Mutating a minibinder against a Rap1a immunity protein domain

Our target was a Rap1a immunity protein domain-containing protein from Kiloniella, or possibly one domain of it: MIKKFVIIVTFMLLGTSYSSAFPTQGDLIYDTCKSGKQVAERVYLKDELLTMPGNFLAAKKGIYCAGYIMAAEDDLREKGIICLPPHSSKASINAVIDYFEKHPELQKENARVAVDAAIKAKFPCP

We began with this 63-residue minibinder: MSPEEEEAETRRRLKRAARRLRELSRELKEMMRGDIDVAEAQEIAAEIEALFAEIEELKRELA

Here is the predicted structure of the unmutated complex.
């Protein structure tokens, strides 16, 4: 029993090349989404995606963040918990980041619990 | 092929790889500023990593 649990936990941690592994706290997904947003804004203006240390890693974090939020939105929509109007992935990412900044206590929660709270606040059903 | 011709071909391959890398970097950057198609973005990132590996191999051939 203990050996199986340790193996499973070790595999989950070794399965990623950056701190976007799971299960994660809200602070990890918040930092992941912020890294992607900040580098997207900097790289667009300076065209330095591949020449600055860490810029490509931060870009991969942004891709992970987008996928994480899209999966959460799809799940909540399918369950009837939220109502999704047409919207951009940039809008969803910004809404999640803004919600974490207004509710910093969410950084201590399970990552999906925190992201779900942000999405529910942004996309309520009438 | 002479050593000089082999070196010239390797340098041409490096130039093509660098050009492709810049093209993909621009595409990924634009997606990150707007609507991210996650599947496409993941494919672009994987090709960038493959190009990094190719560039490192070509640099070893020049050493």
């Amino acid at each position: 029993m203990i050996k199986k649990f340790v193996i499973i936990v070790t595999f989950m941690l070794l399965g990623t090349s950056y701190s976007s592994a799971f299960p994660t706290q809200g602070d990890l997904i918040y930092d992941t989404c912020k890294s992607g947003k900040q580098v997207a804004e900097r790289v667009y203006l300076k065209d330095e995606l591949l020449t600055m240390p860490g810029n490509f890693l931060a870009a991969k974090k942004g891709i992970y963040c987008a996928g994480y939020i899209m999966a959460a939105e799809d799940d909540l929509r399918e369950k009837g918990i939220i109502c999704l109007p047409p919207h951009s992935s940039k809008a969803s990412i910004n809404a999640v980041i803004d919600y974490f900044e207004k509710h910093p206590e969410l950084q201590k929660e399970n990552a999906r619990v925190a992201v779900d709270a942000a999405i529910k606040a942004k996309f309520p059903c009438p | 092929m002479s050593p000089e011709e082999e070196e010239a071909e390797t340098r041409r391959r490096l130039k093509r790889a660098a050009r492709r890398l810049r093209e993909l970097s621009r595409e990924l950057k634009e997606m990150m500023r707007g609507d991210i198609d996650v599947a496409e973005a993941q494919e672009i990132a994987a090709e960038i990593e493959a190009l990094f590996a190719e560039i490192e191999e070509l640099k070893r051939e020049l050493a």

The site spanned target helices and loops. The binder's first helix lay against target A40, L49, L50 and A59, its connecting loop met S88 and S89, and its second helix covered F56, K60, I63 and A66. Every structure here was computed, and every effect came from a model's rating of the interface, with nothing measured. Each mutant was built on the best design so far, which I'll call the template.

The first mutant, I36M in the binder's loop, ranked better. Isoleucine had rested against target A66 and S89. Methionine touched I63 and A66, keeping the backbone hydrogen bond to S89. Its flexible chain probably fitted well enough to offset losses elsewhere, including binder K29's contact with target Y44. This became the template.

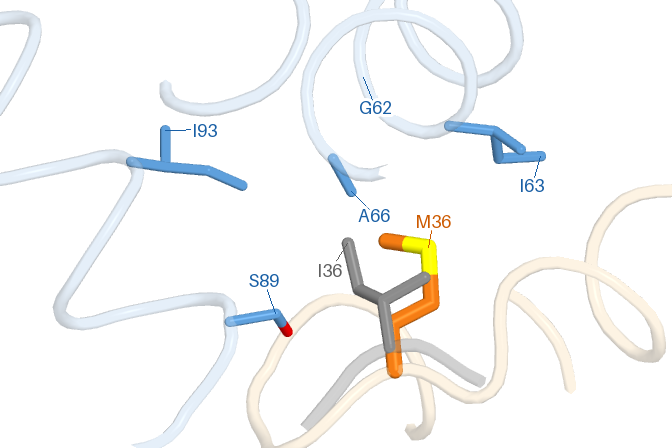
I36M is shown with the old side chain gray, the new one orange, and target residues including I63, A66 and S89 blue. In every panel, a dashed line is a polar contact in that particular model; the description keeps to bonds found in a majority of the models.

A41W, in the second helix, was predicted to bind far worse. Alanine had sat against target I63, and with tryptophan the model could not place the binder reliably. Presumably there was too little room for the rings.

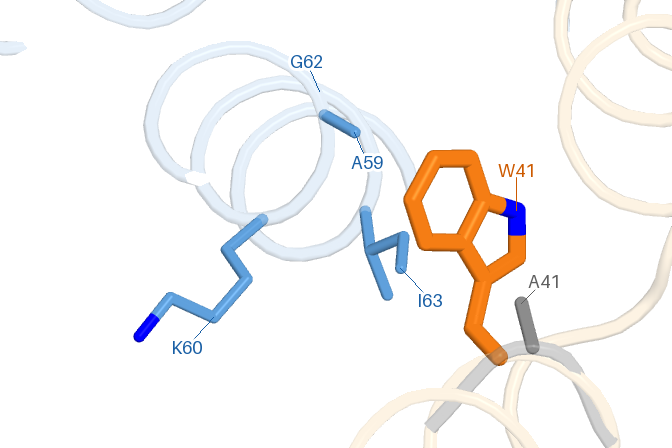
A41W is overlaid on the earlier pose, near target A59, K60 and I63.

One turn along, A45V ranked worse. Valine kept alanine's contact with target F56 and added K60, while binder I48 reached target L50. So extra contacts were no guarantee of improvement. Valine's branched shape, less suited to a helix, may have been the cost.

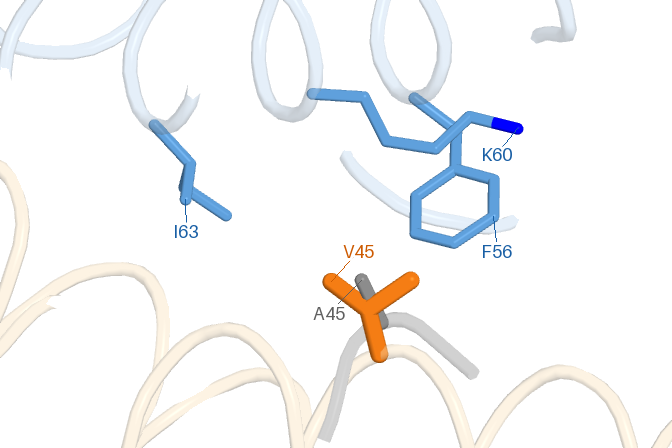
A45V appears beside target F56, K60 and I63.

For E49W, on the same helix, the predicted effect was strongly negative. Glutamate had leaned on target F56 and formed a salt bridge with K60, whereas the mutant had no dependable binding arrangement. Losing the charge, adding bulk, or both could have been responsible.

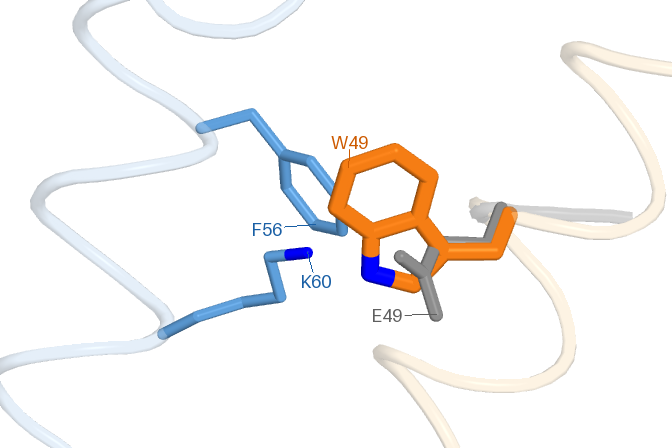
E49W is laid onto the earlier pose, with target F56 and K60.

Q42F, also in the second helix, left the ranking about the same. Glutamine had only grazed target I63. Phenylalanine settled against it, and binder G34 gained a hydrogen bond between its backbone and that of target K90. The contacts did not explain why this brought no benefit, and the template kept glutamine.

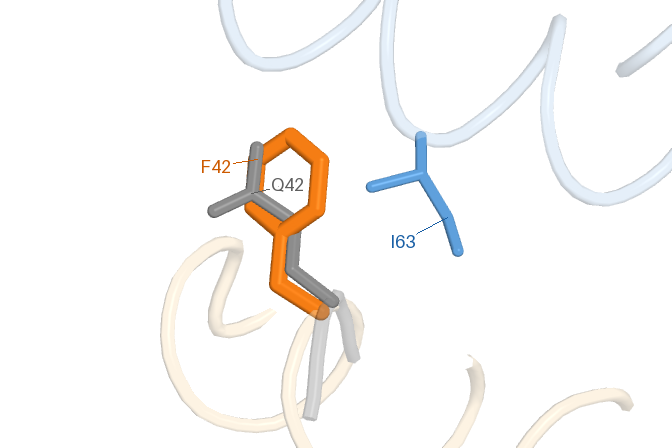
Q42F is shown next to target I63.

M32D, near the end of the first helix, made binding far less likely, by the model. Methionine had nestled among target G36, A40 and A59, and with aspartate no trustworthy complex emerged. Those small, nonpolar residues probably offered nothing to compensate for burying a charge.

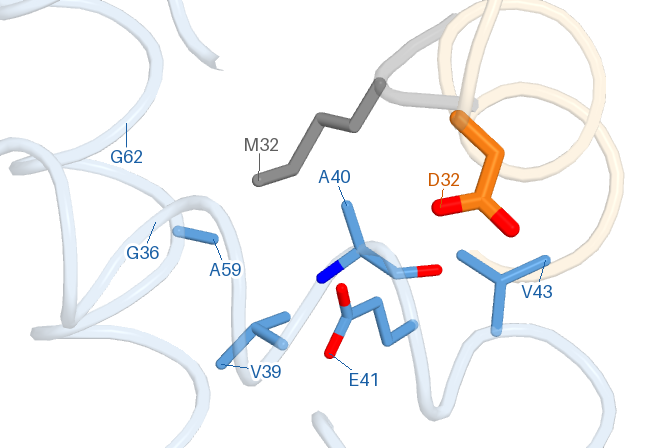
M32D is superimposed on the earlier pose, among target G36, A40 and A59.

Back in the loop, M36Y ranked worse. Tyrosine still touched target A66, but gave up I63 and the backbone hydrogen bond to S89. Binder M32 also came away from target G36 and A40, which suggested that the rigid ring disturbed the packing nearby.

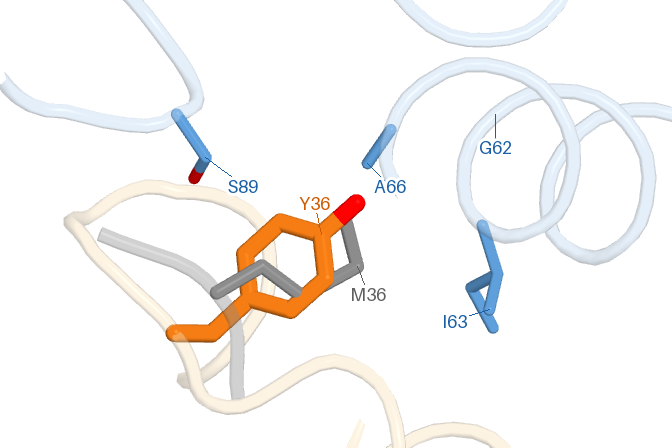
M36Y is drawn with target I63, A66 and S89.

M32E was predicted to diminish binding greatly. Where methionine had fitted against target G36, A40 and A59, glutamate left the binder's placement uncertain. Glutamate is closer to methionine in length than aspartate is, so the shared negative charge looked like the main problem.

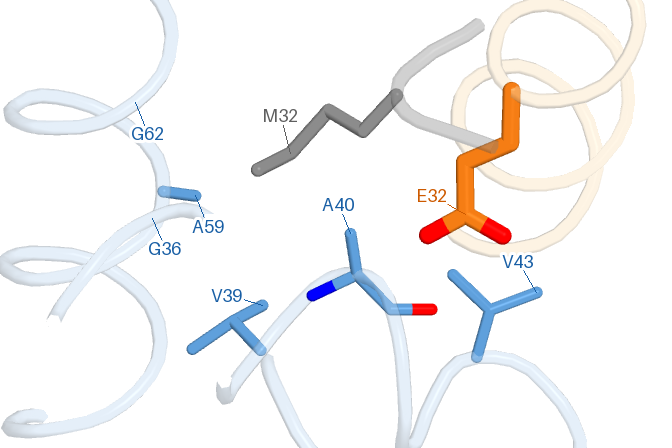
M32E is placed on the earlier pose, near target G36, A40 and A59.

K29L, in the first helix, was predicted to boost binding. In the template, lysine had hydrogen-bonded to the backbone of target L45. Leucine instead lay against target V43 and L50, and the backbones of binder G34 and target K90 formed a hydrogen bond. A nonpolar side chain seemed the better match for this greasy patch. The template now carried I36M and K29L.

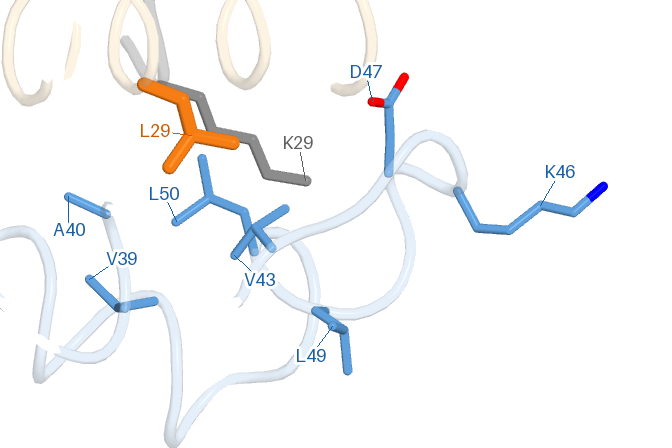
K29L is shown among target A40, V43, L49 and L50.

On that template, M36F was predicted to bind worse. Phenylalanine kept target A66 and the bond to S89, and touched S89 and I93, but missed I63. Among other shifts, binder G34 lost its hydrogen bonds to target S89 and K90. Accommodating a ring may again have pushed its neighbours out of place.

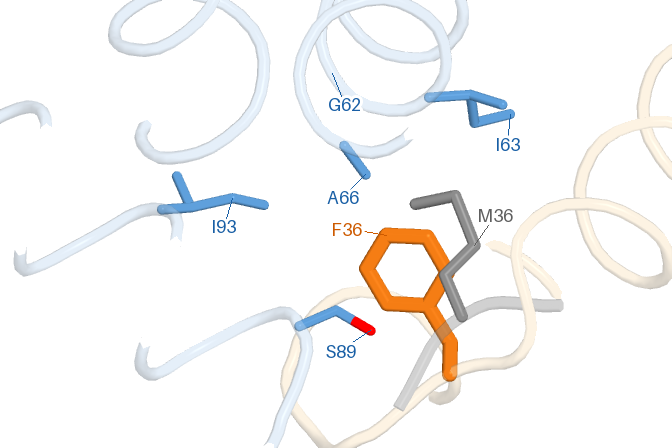
M36F appears with target I63, A66, S89 and I93.

L21F, in the first helix, had a negative predicted effect. Leucine had touched target T51 in the template, and phenylalanine kept that while adding L50. The contacts gave no clear reason for the decline.

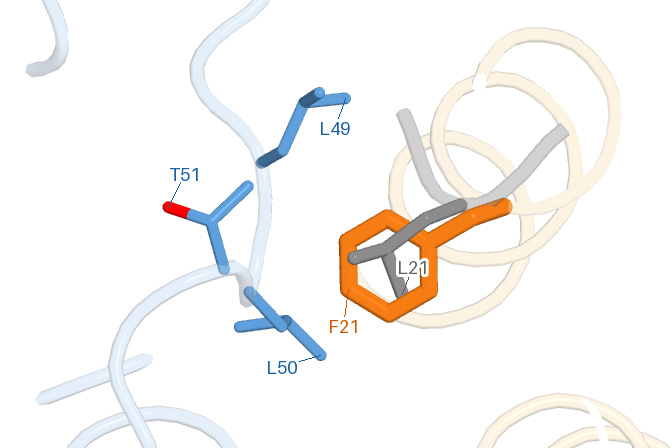
L21F is drawn beside target L49, L50 and T51.

The loop mutation D35Y ranked worse. Aspartate had rested on target S88 and hydrogen-bonded to the backbone of S89. Tyrosine lay against H87 and S88 without that bond, and binder G34's bonds to target S89 and K90 went too. This stretch of target apparently favored hydrogen bonding over extra aromatic surface.

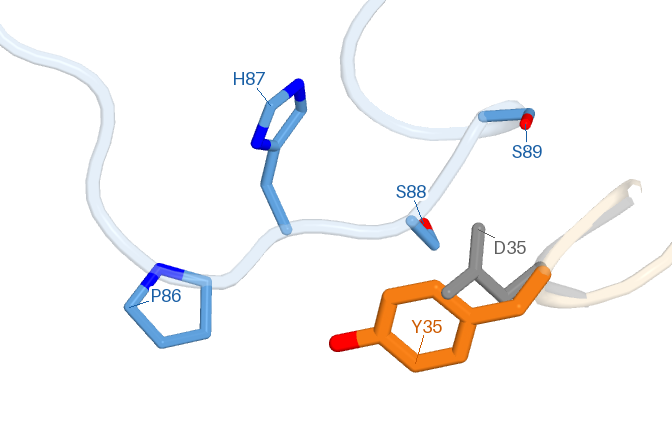
D35Y is shown alongside target H87, S88 and S89.

F52R, in the second helix, was more likely to bind, by the model. Phenylalanine had contacted target T51 and F56, whereas arginine lay against P53 and F56. Binder R33 also gained a hydrogen bond to the backbone of target R42. No salt bridge appeared, so arginine may have helped by laying its long hydrocarbon stem along the target's rings with its charged tip in water. F52R joined the template.

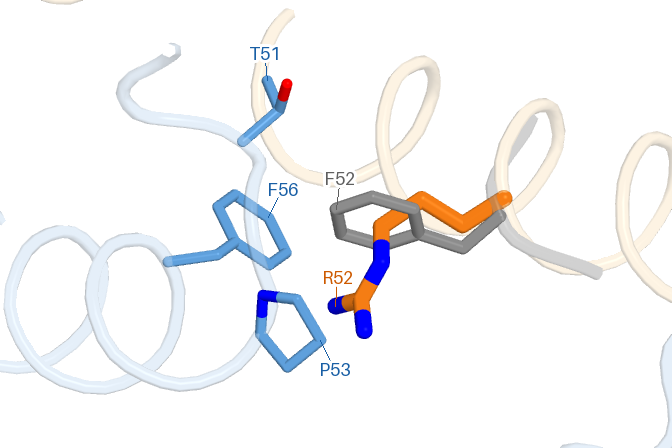
F52R is shown with the old binder laid onto the new pose, beside target T51, P53 and F56.

M36I, which restored the original residue, ranked worse. Isoleucine held on to target A66 and the bond to S89, but traded packing against I63 for S89. Elsewhere, binder S25 lost its hydrogen bond to the backbone of target L50. The preference for methionine had survived the intervening mutations.

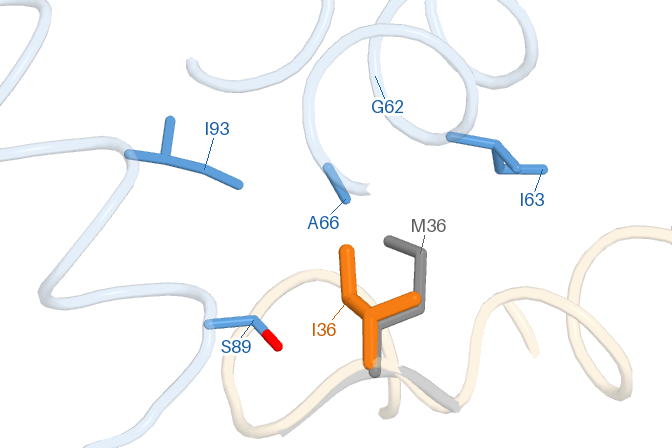
M36I is drawn near target I63, A66 and S89.

M36L was predicted to bind far worse. Leucine retained the backbone bond to target S89 but reached neither I63 nor A66, and the first helix lost some contacts with target L49 and L50. Leucine and methionine are similar in size, so shape was the likelier cause. Of the residues tried here, only unbranched methionine touched I63.

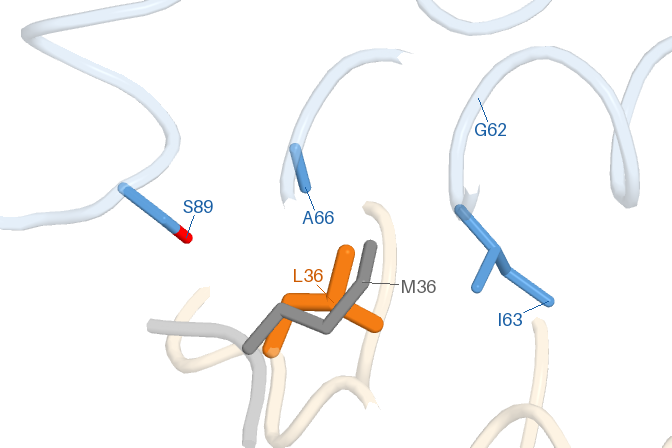
M36L appears beside target G62, I63, A66 and S89.

R52D ranked far worse. Arginine had lain along target P53 and F56, while aspartate found no lasting partner. The first helix shifted its contacts too, with binder R22 moving from target L49 to D47. Aspartate was probably too short and polar for a surface that both arginine and phenylalanine could cover.

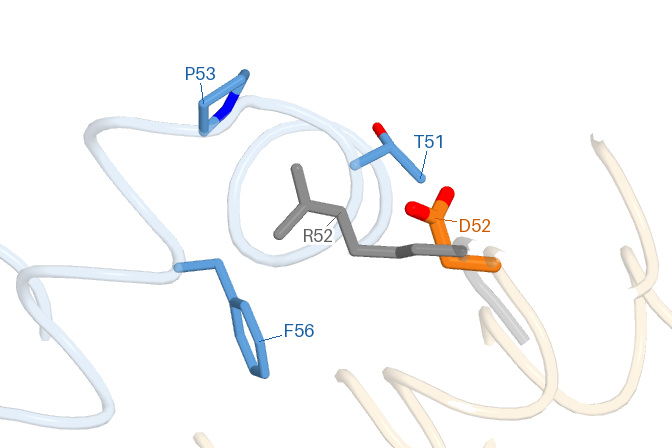
R52D is shown with target T51, P53 and F56.

The best design, then, carried I36M, K29L and F52R. It ranked far better than the start, and its interface was predicted with confidence.

Here is its sequence: MSPEEEEAETRRRLKRAARRLRELSRELLEMMRGDMDVAEAQEIAAEIEALRAEIEELKRELA

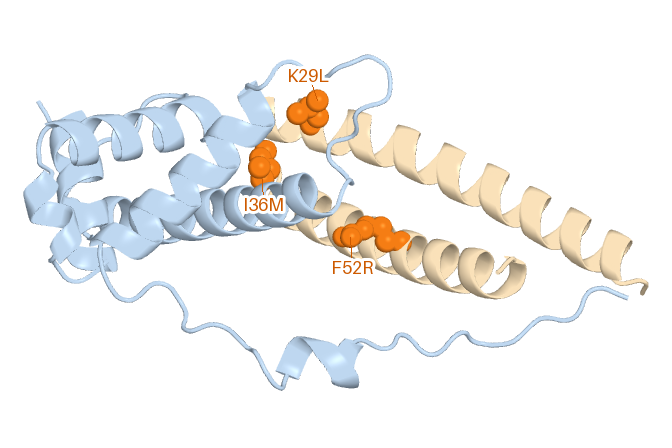
The final complex is shown with the target pale blue, the binder pale orange, and side chains that differ from the start as orange spheres.

So what did this target want? On the binder's first helix, the predictions favored nonpolar side chains: leucine at 29, which ended up against target A40, Y44 and L50, and methionine at 32, among target G36, A40 and A59. In the loop, they favored flexible methionine at 36, reaching target I63 and A66, with binder G34 and D35 preserving the hydrogen bonds to the target's S89 and K90 stretch. On the second helix, they favored small alanines at 41 and 45, glutamate at 49 opposite target K60, and long arginine at 52 along target P53 and F56.

The things to avoid, by the same predictions, were acidic residues at binder position 32, aspartate at 52, tryptophan at 41 or 49, and branched or aromatic residues at 36. The larger side chains tried at 21, 35 and 45 were also disfavored, even when they touched more of the target.